The target was a glycosyltransferase family 2 protein from Bacillota, and the sequence used here may be one domain of it. Enzymes of this family transfer sugar units from activated donors onto acceptor molecules.

Target sequence: MKLLTVTIPSYNSQDYMENAVKSLLGSRDDVEIIIVDDGSTDRTGAIGDALEEEYPDVIRCIHQENGGHGEAVNTGIRYATGLF

The binder was a minibinder of 94 residues.

Starting design: RRYDNSPLAALDANRPGGLVELEPRPPDPDAGLTLDEDVYFDPERGLWVLRIKIRNADGEVVGVVSIYARSEEVAERLAESELFRRIVEAFIRQ

Backbone model:
Amino acid sequence: MKLLTVTIPSYNSQDYMENAVKSLLGSRDDVEIIIVDDGSTDRTGAIGDALEEEYPDVIRCIHQENGGHGEAVNTGIRYATGLF
Amino acid sequence: RRYDNSPLAALDANRPGGLVELEPRPPDPDAGLTLDEDVYFDPERGLWVLRIKIRNADGEVVGVVSIYARSEEVAERLAESELFRRIVEAFIRQ
């Protein structure tokens, strides 16, 4: 169980999301990372799945129909397991 | 005590603190970044929000980091923690 959950709601963020996720890997012992792919139509979802496959103990990628930023945040909250 | 019987608060009832949200941002913001902090209660989620907007020299928001927590005190303690500071710094330097 990790100290903190970091959620990254993402929609058509193929140019940005991977770097944001990788910036957290220096803290991988302390964080879980929940990527929420909010119905992206570009490569965002595929990139999220590849990150989860490479770092399955740290990264989880959740896919949903596009519901907007607020719904994506709610999904991250619902799946969060961090202690803090 | 804040009102925390929302469906989202109920889903989080067995967690003592909060979580961090990072909104992905364009890479390589210019030097001269400033941070704007705001704290407010979100009645729809039943959670306190500490929101940090990262602005470039032109005043444009180039990143957002938010803490969602069950109390204002927890949000502020998370914001001051070494772990959170490392997360924000790494996010800014990506």

Structures and binding effects alike were computed with a model, and nothing was measured. Each step below tried a substitution on the best design so far, and a change was carried forward only if it was predicted to improve binding.

In the modelled starting complex, the binder's first strand ran beside a target strand. Val20 and Leu22 made backbone hydrogen bonds there, Val20 with the target's Thr5 and Thr7, and Leu22 with Thr7. Leu19, at the start of that strand, met Thr5, Thr7 and Ile77 of the target. The loop after the strand placed Pro24 against the target's Ile8, Tyr16 and Met17. From another loop, Arg45 reached Gly70 and Asn74. The binder's last helix covered a neighbouring patch: Leu83 lay against Leu4, Asp30 and Val31, Arg86 formed a salt bridge with Asp30, and Phe91 sat on Ala20.

## Step 1: L19R

Binding to the target after L19R was predicted to be much reduced, so the starting design stayed the best design so far. Leu19 had rested on the target's Thr5, Thr7 and Ile77 from the binder's first strand. With Arg19 the model did not settle on a placement it could trust, so no new contacts can be read. A likely reason is that a long, charged side chain suited this partly greasy spot beside Ile77 poorly.

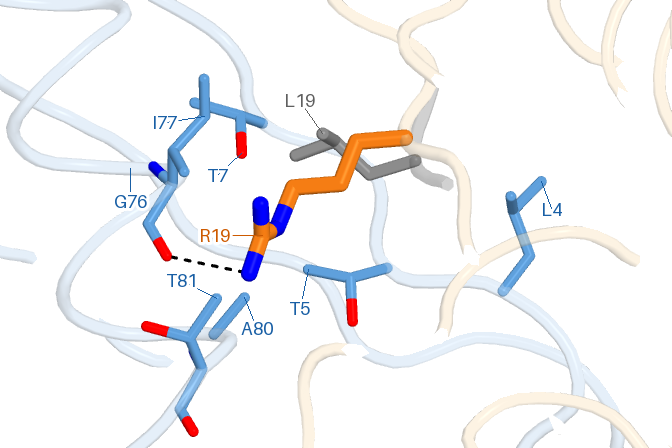
L19R in close-up, with the old side chain in gray, the new one in orange and target residues including Thr5, Thr7 and Ile77 in blue. Here and below, any dashes link polar atoms that lie close in one sampled model; some don't hold up in repeat predictions, and the text doesn't count them.

## Step 2: L83H

With L83H, the binder may well bind the target far less avidly, according to the prediction, and the substitution was not kept. Leu83, in the last helix, had touched the target's Leu4, Asp30 and Val31. The model again gave no dependable pose for the changed binder, so what His83 did at the interface is unknown. The loss may reflect a more polar ring replacing a greasy side chain next to Leu4 and Val31.

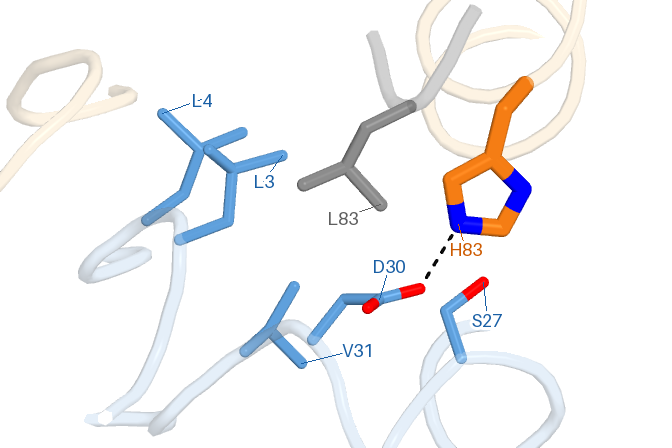
L83H in close-up, with the target's Leu4, Asp30 and Val31 among the residues drawn.

## Step 3: L19V

Versus the best design so far, L19V was predicted to bind better, and it was carried forward. This substitution returned to the first position tried, this time with a smaller greasy side chain. Val19 kept the contacts with the target's Thr5 and Ile77 but gave up the one with Thr7. Nearby, the binder's Gly17 gained a backbone-to-backbone hydrogen bond with Phe84 of the target. The shorter side chain may simply have fitted better, though the new bond at Gly17 could also have contributed.

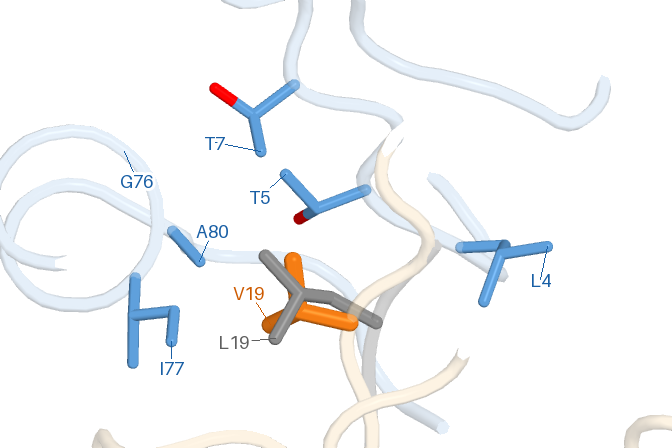
L19V in close-up, with the target's Thr5, Thr7 and Ile77 among the residues drawn.

## Step 4: V20A

The consequences of V20A for binding were predicted to be severe: binding worsened greatly, and Val20 was retained. Val20, in the first strand, had touched the target's Leu4 and Val6 with its side chain while its backbone bonded with Thr5 and Thr7. Ala20 kept those backbone bonds and the contact with Leu4 but lost Val6. Elsewhere, Gly17 and Gly18 lost their backbone bonds with the target's Phe84, while Glu23 gained a hydrogen bond to His69. The smaller side chain probably left the greasy surface around Val6 less well covered.

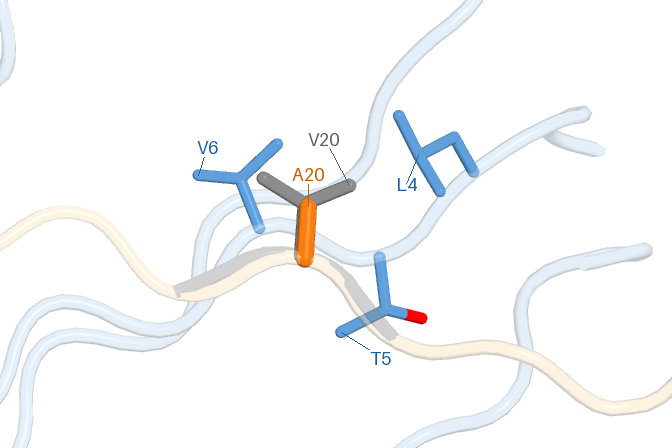
V20A in close-up, with the target's Leu4, Thr5 and Val6 drawn.

## Step 5: F91Y

Binding to the target after F91Y was predicted to improve, and the substitution joined L19V in the best design so far. Residue 91 sat near the end of the last helix, where Phe91 had lain against the target's Ala20. Tyr91 held the same contact, and the binder's Pro26 lost its contact with Tyr16 of the target. Tyrosine keeps the aromatic ring and adds a hydroxyl group, which may have suited a site at the edge of the interface. The listed contacts do not account for the gain.

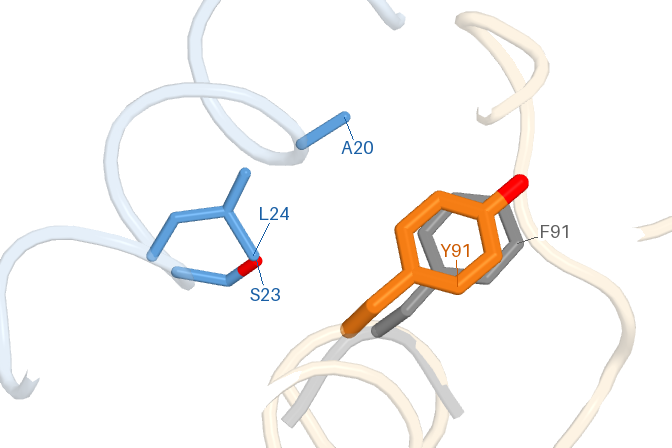
F91Y in close-up, with the target's Ala20, Ser23 and Leu24 drawn.

## Step 6: P24L

With P24L, the binder may well bind the target much less avidly, by the model's prediction, and Pro24 stayed. In the best design so far, this loop residue touched the target's Ile8, Ser13 and Met17. Leu24 met Ile8, Ser10, Tyr16 and Met17 instead. Around it, Arg25 lost both its hydrogen bond and its contact with the target's Tyr16, and Tyr91 came away from Ala20. There were gains too: Leu22 reached Ile8, Ala90 reached Ser23, and Gln94 formed a hydrogen bond to the backbone of Ala20. Leucine is more flexible than proline, so the loop may have been held less firmly; the residue's own contacts were not obviously poorer.

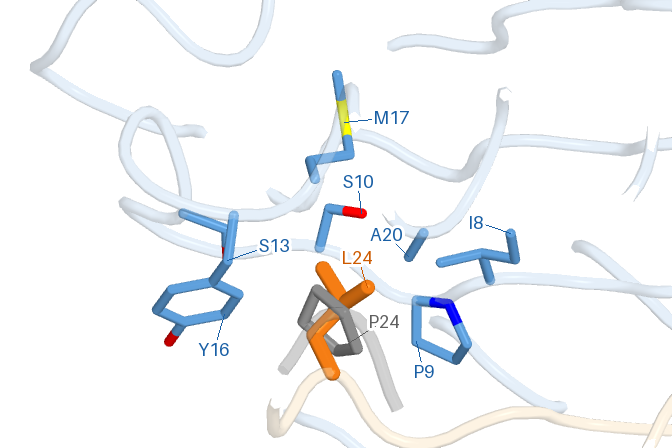
P24L in close-up, with the target's Ile8, Ser13, Tyr16 and Met17 among the residues drawn.

## Step 7: E82R

Versus the best design so far, E82R was predicted to bind about equally well, and it was not adopted. Glu82 was in the last helix but had no lasting contact with the target, and Arg82 had none either. Reversing the charge therefore seems to have mattered little at a position facing away from the target's surface.

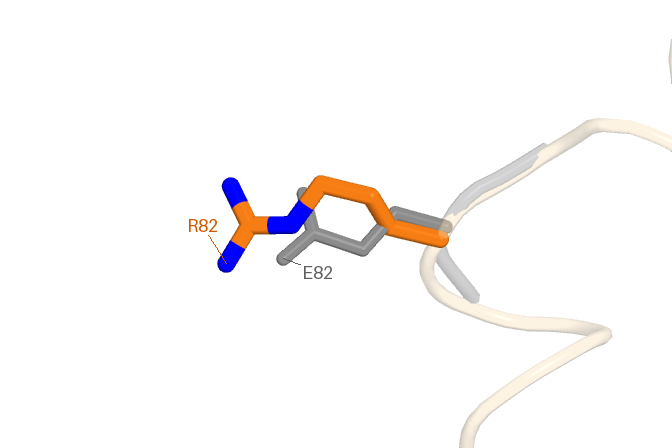
E82R in close-up, with no target residue near enough to be drawn.

## Step 8: N5F

For N5F, the predicted consequence was that binding held at about the same level, so Asn5 remained. Asn5, in a loop near the start of the binder, had no steady contact with the target. Phe5 did find partners, touching the target's Asn74 and Ile77. This extra aromatic contact did not translate into a predicted gain, and the contacts do not show why.

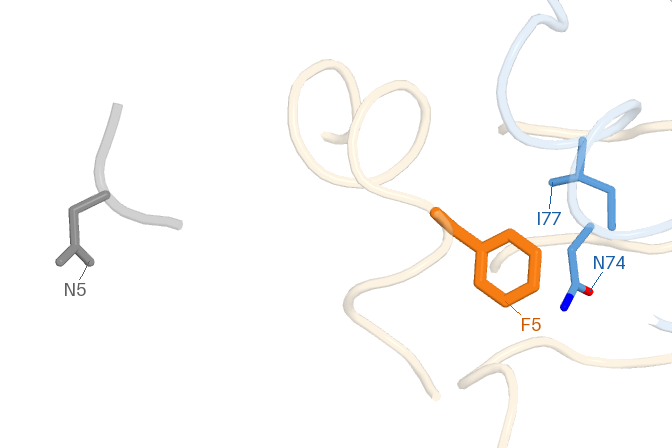
N5F in close-up, with the old binder laid onto the new pose and the target's Asn74 and Ile77 drawn.

## Step 9: G17R

Binding to the target after G17R was predicted to be roughly unchanged, and Gly17 was kept. Gly17, in the loop before the first strand, had shared a backbone-to-backbone hydrogen bond with the target's Phe84. Arg17 lost that bond but lay against Phe84 with its larger side chain. The new contact may have made up for the lost bond.

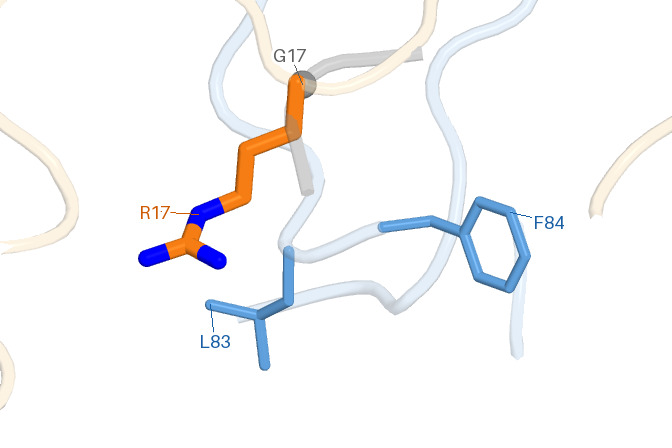
G17R in close-up, with the target's Leu83 and Phe84 drawn.

## Step 10: R45T

With R45T, the binder may well bind the target less avidly, the model predicted, and Arg45 stayed in place. From its loop, Arg45 had made two hydrogen bonds to the target, one to the backbone of Gly70 and one to Asn74. Thr45 made neither and only grazed Asn74. The binder's Leu47 also lost its contact with Ile77, while Leu11 gained one with the same residue. Threonine is much shorter, so it probably could not replace arginine's reach.

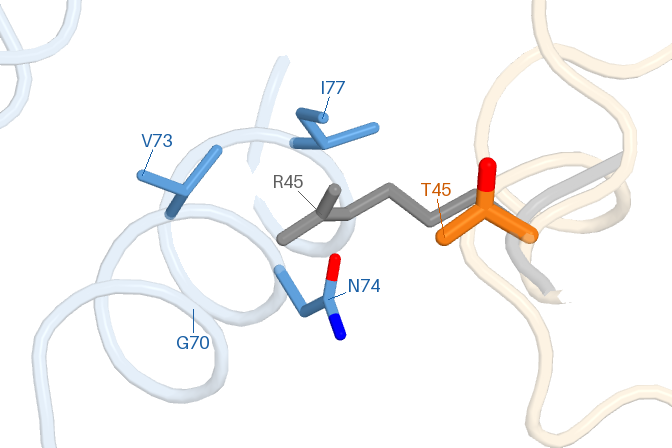
R45T in close-up, with the target's Gly70, Val73, Asn74 and Ile77 drawn.

## Step 11: E21S

Versus the best design so far, E21S was predicted to bind about as well, and Glu21 was retained. Glu21, in the first strand, had touched the target's Thr7, Pro9 and Val73 and formed a hydrogen bond to His69. Ser21 kept only light contact with the first three and lost the bond. Meanwhile Pro24 gained contacts with the target's Pro9, Ser10 and Tyr16, which may have offset the loss.

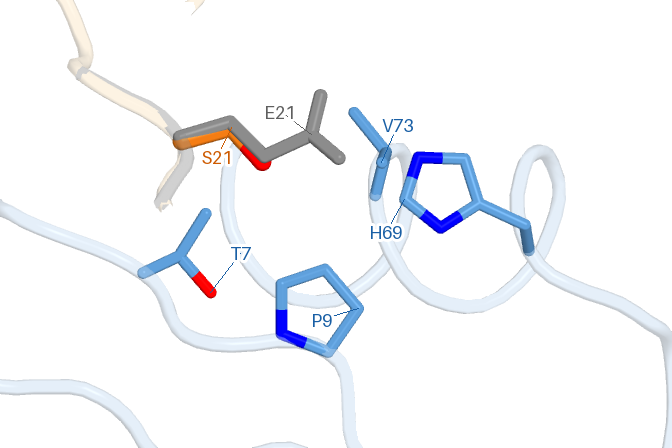
E21S in close-up, with the target's Thr7, Pro9, His69 and Val73 drawn.

## Step 12: R77K

The consequences of R77K for binding were predicted to be negligible, and Arg77 was kept. Arg77, in the binder's second helix, had only brushed the target's Phe84, and Lys77 did the same. Both side chains are long and positively charged, which fits the lack of change.

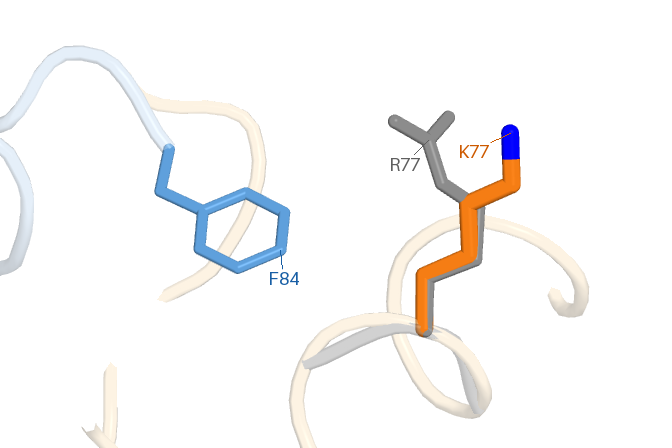
R77K in close-up, with the target's Phe84 drawn.

## Step 13: L83K

Binding to the target after L83K was predicted to be much reduced, so Leu83 was again retained. Lys83 formed a salt bridge with the target's Asp30 but gave up Leu4 and Val31. Farther along, Arg25 lost its hydrogen bond to Tyr16 and Tyr91 its contact with Ala20, although Gln94 gained a hydrogen bond to Ala20's backbone. The new charge pairing apparently did not repay the loss of greasy contact.

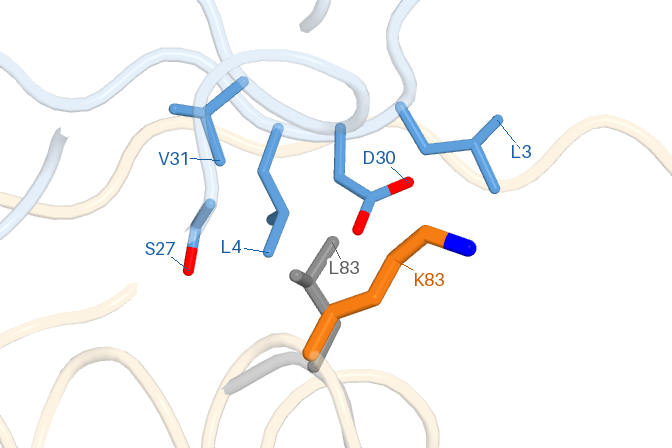
L83K in close-up, with the target's Leu4, Asp30 and Val31 among the residues drawn.

## Step 14: V74A

With V74A, the binder may well bind the target just as before, on the model's prediction, and Val74 was left alone. Val74, in the second helix, had made only slight contact with the target's Phe84. Ala74 made no steady contact, while Ile87 in the last helix gained one with Val6. So little had rested on Val74 that trimming it probably cost little.

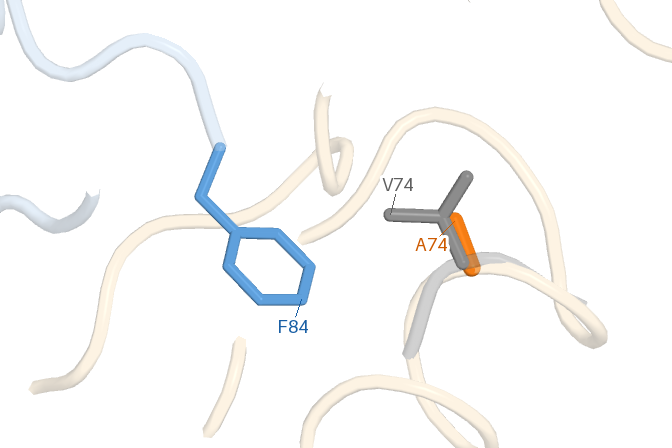
V74A in close-up, with the target's Phe84 drawn.

## Step 15: R86Q

Versus the best design so far, R86Q was predicted to bind about equally well, and Arg86 stayed. Arg86 had formed a salt bridge with the target's Asp30 from the last helix. Gln86, which carries no charge, lost it and only skimmed Ser27. That salt bridge therefore seems to have added little to the predicted binding.

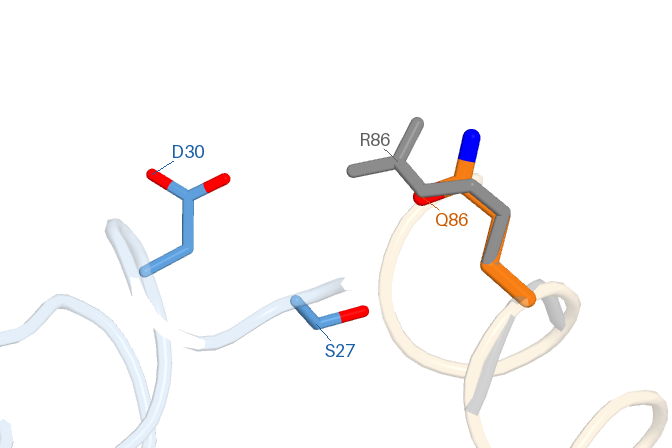
R86Q in close-up, with the target's Ser27 and Asp30 drawn.

## Step 16: V19N

For V19N, the predicted consequence was a large loss of binding, and Val19 was kept. Asn19 still touched the target's Thr5 and Ile77 and even gained a hydrogen bond to Thr7. Elsewhere, Glu21 lost its contact with Thr7 and Tyr91 its contact with Ala20, while Pro24 gained one with Tyr16. A polar side chain was probably a poor match for Ile77, and the added bond did not compensate.

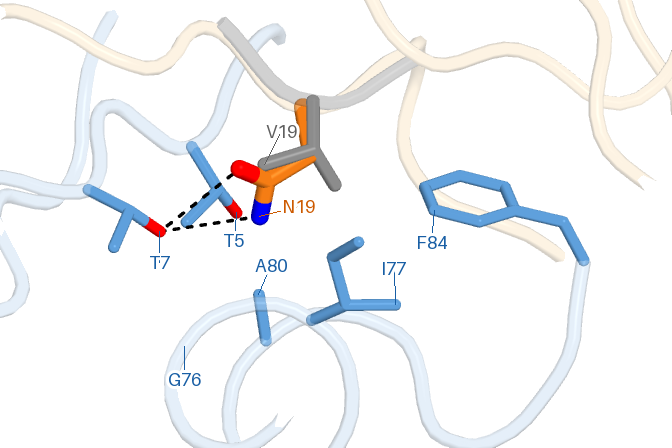
V19N in close-up, with the target's Thr5, Thr7 and Ile77 among the residues drawn.

## The final design

The best design overall carried two substitutions, L19V and F91Y, and was predicted to bind far better than the starting design.

Final sequence: RRYDNSPLAALDANRPGGVVELEPRPPDPDAGLTLDEDVYFDPERGLWVLRIKIRNADGEVVGVVSIYARSEEVAERLAESELFRRIVEAYIRQ

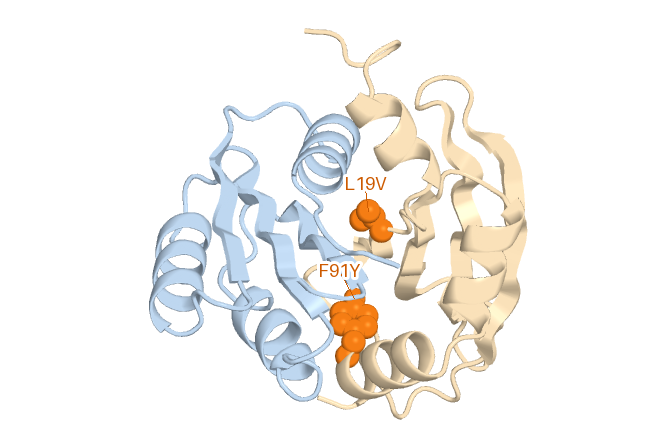
The whole final complex, with the target in pale blue, the binder in pale orange and the side chains that differ from the start, Val19 and Tyr91, as orange spheres.

## What this target wants from a binder

The predictions favored a greasy core built from the binder's first strand and last helix. Position 19, facing the target's Thr5 and Ile77, called for a compact greasy side chain: valine did better than leucine, while arginine and asparagine were both far worse. Position 20 needed valine's bulk against Leu4 and Val6, since alanine fell well short even with its backbone bonds intact. Position 83 needed leucine against Leu4 and Val31; neither histidine nor lysine could stand in, even though lysine paired with Asp30.

At position 24, proline was strongly preferred to leucine, the only alternative tried. Position 45 favored a long side chain able to hydrogen bond with Gly70 and Asn74, as arginine did and threonine did not. At position 91 an aromatic residue touching Ala20 served well, with tyrosine ahead of phenylalanine for reasons the contacts leave open.

Other positions were more forgiving. Changes at 5, 17, 21, 74, 77, 82 and 86 made little predicted difference, even where a hydrogen bond or salt bridge was lost. The main things to avoid were polar or charged side chains at 19 and 83, and the assumption that one new polar bond will pay for lost greasy contact.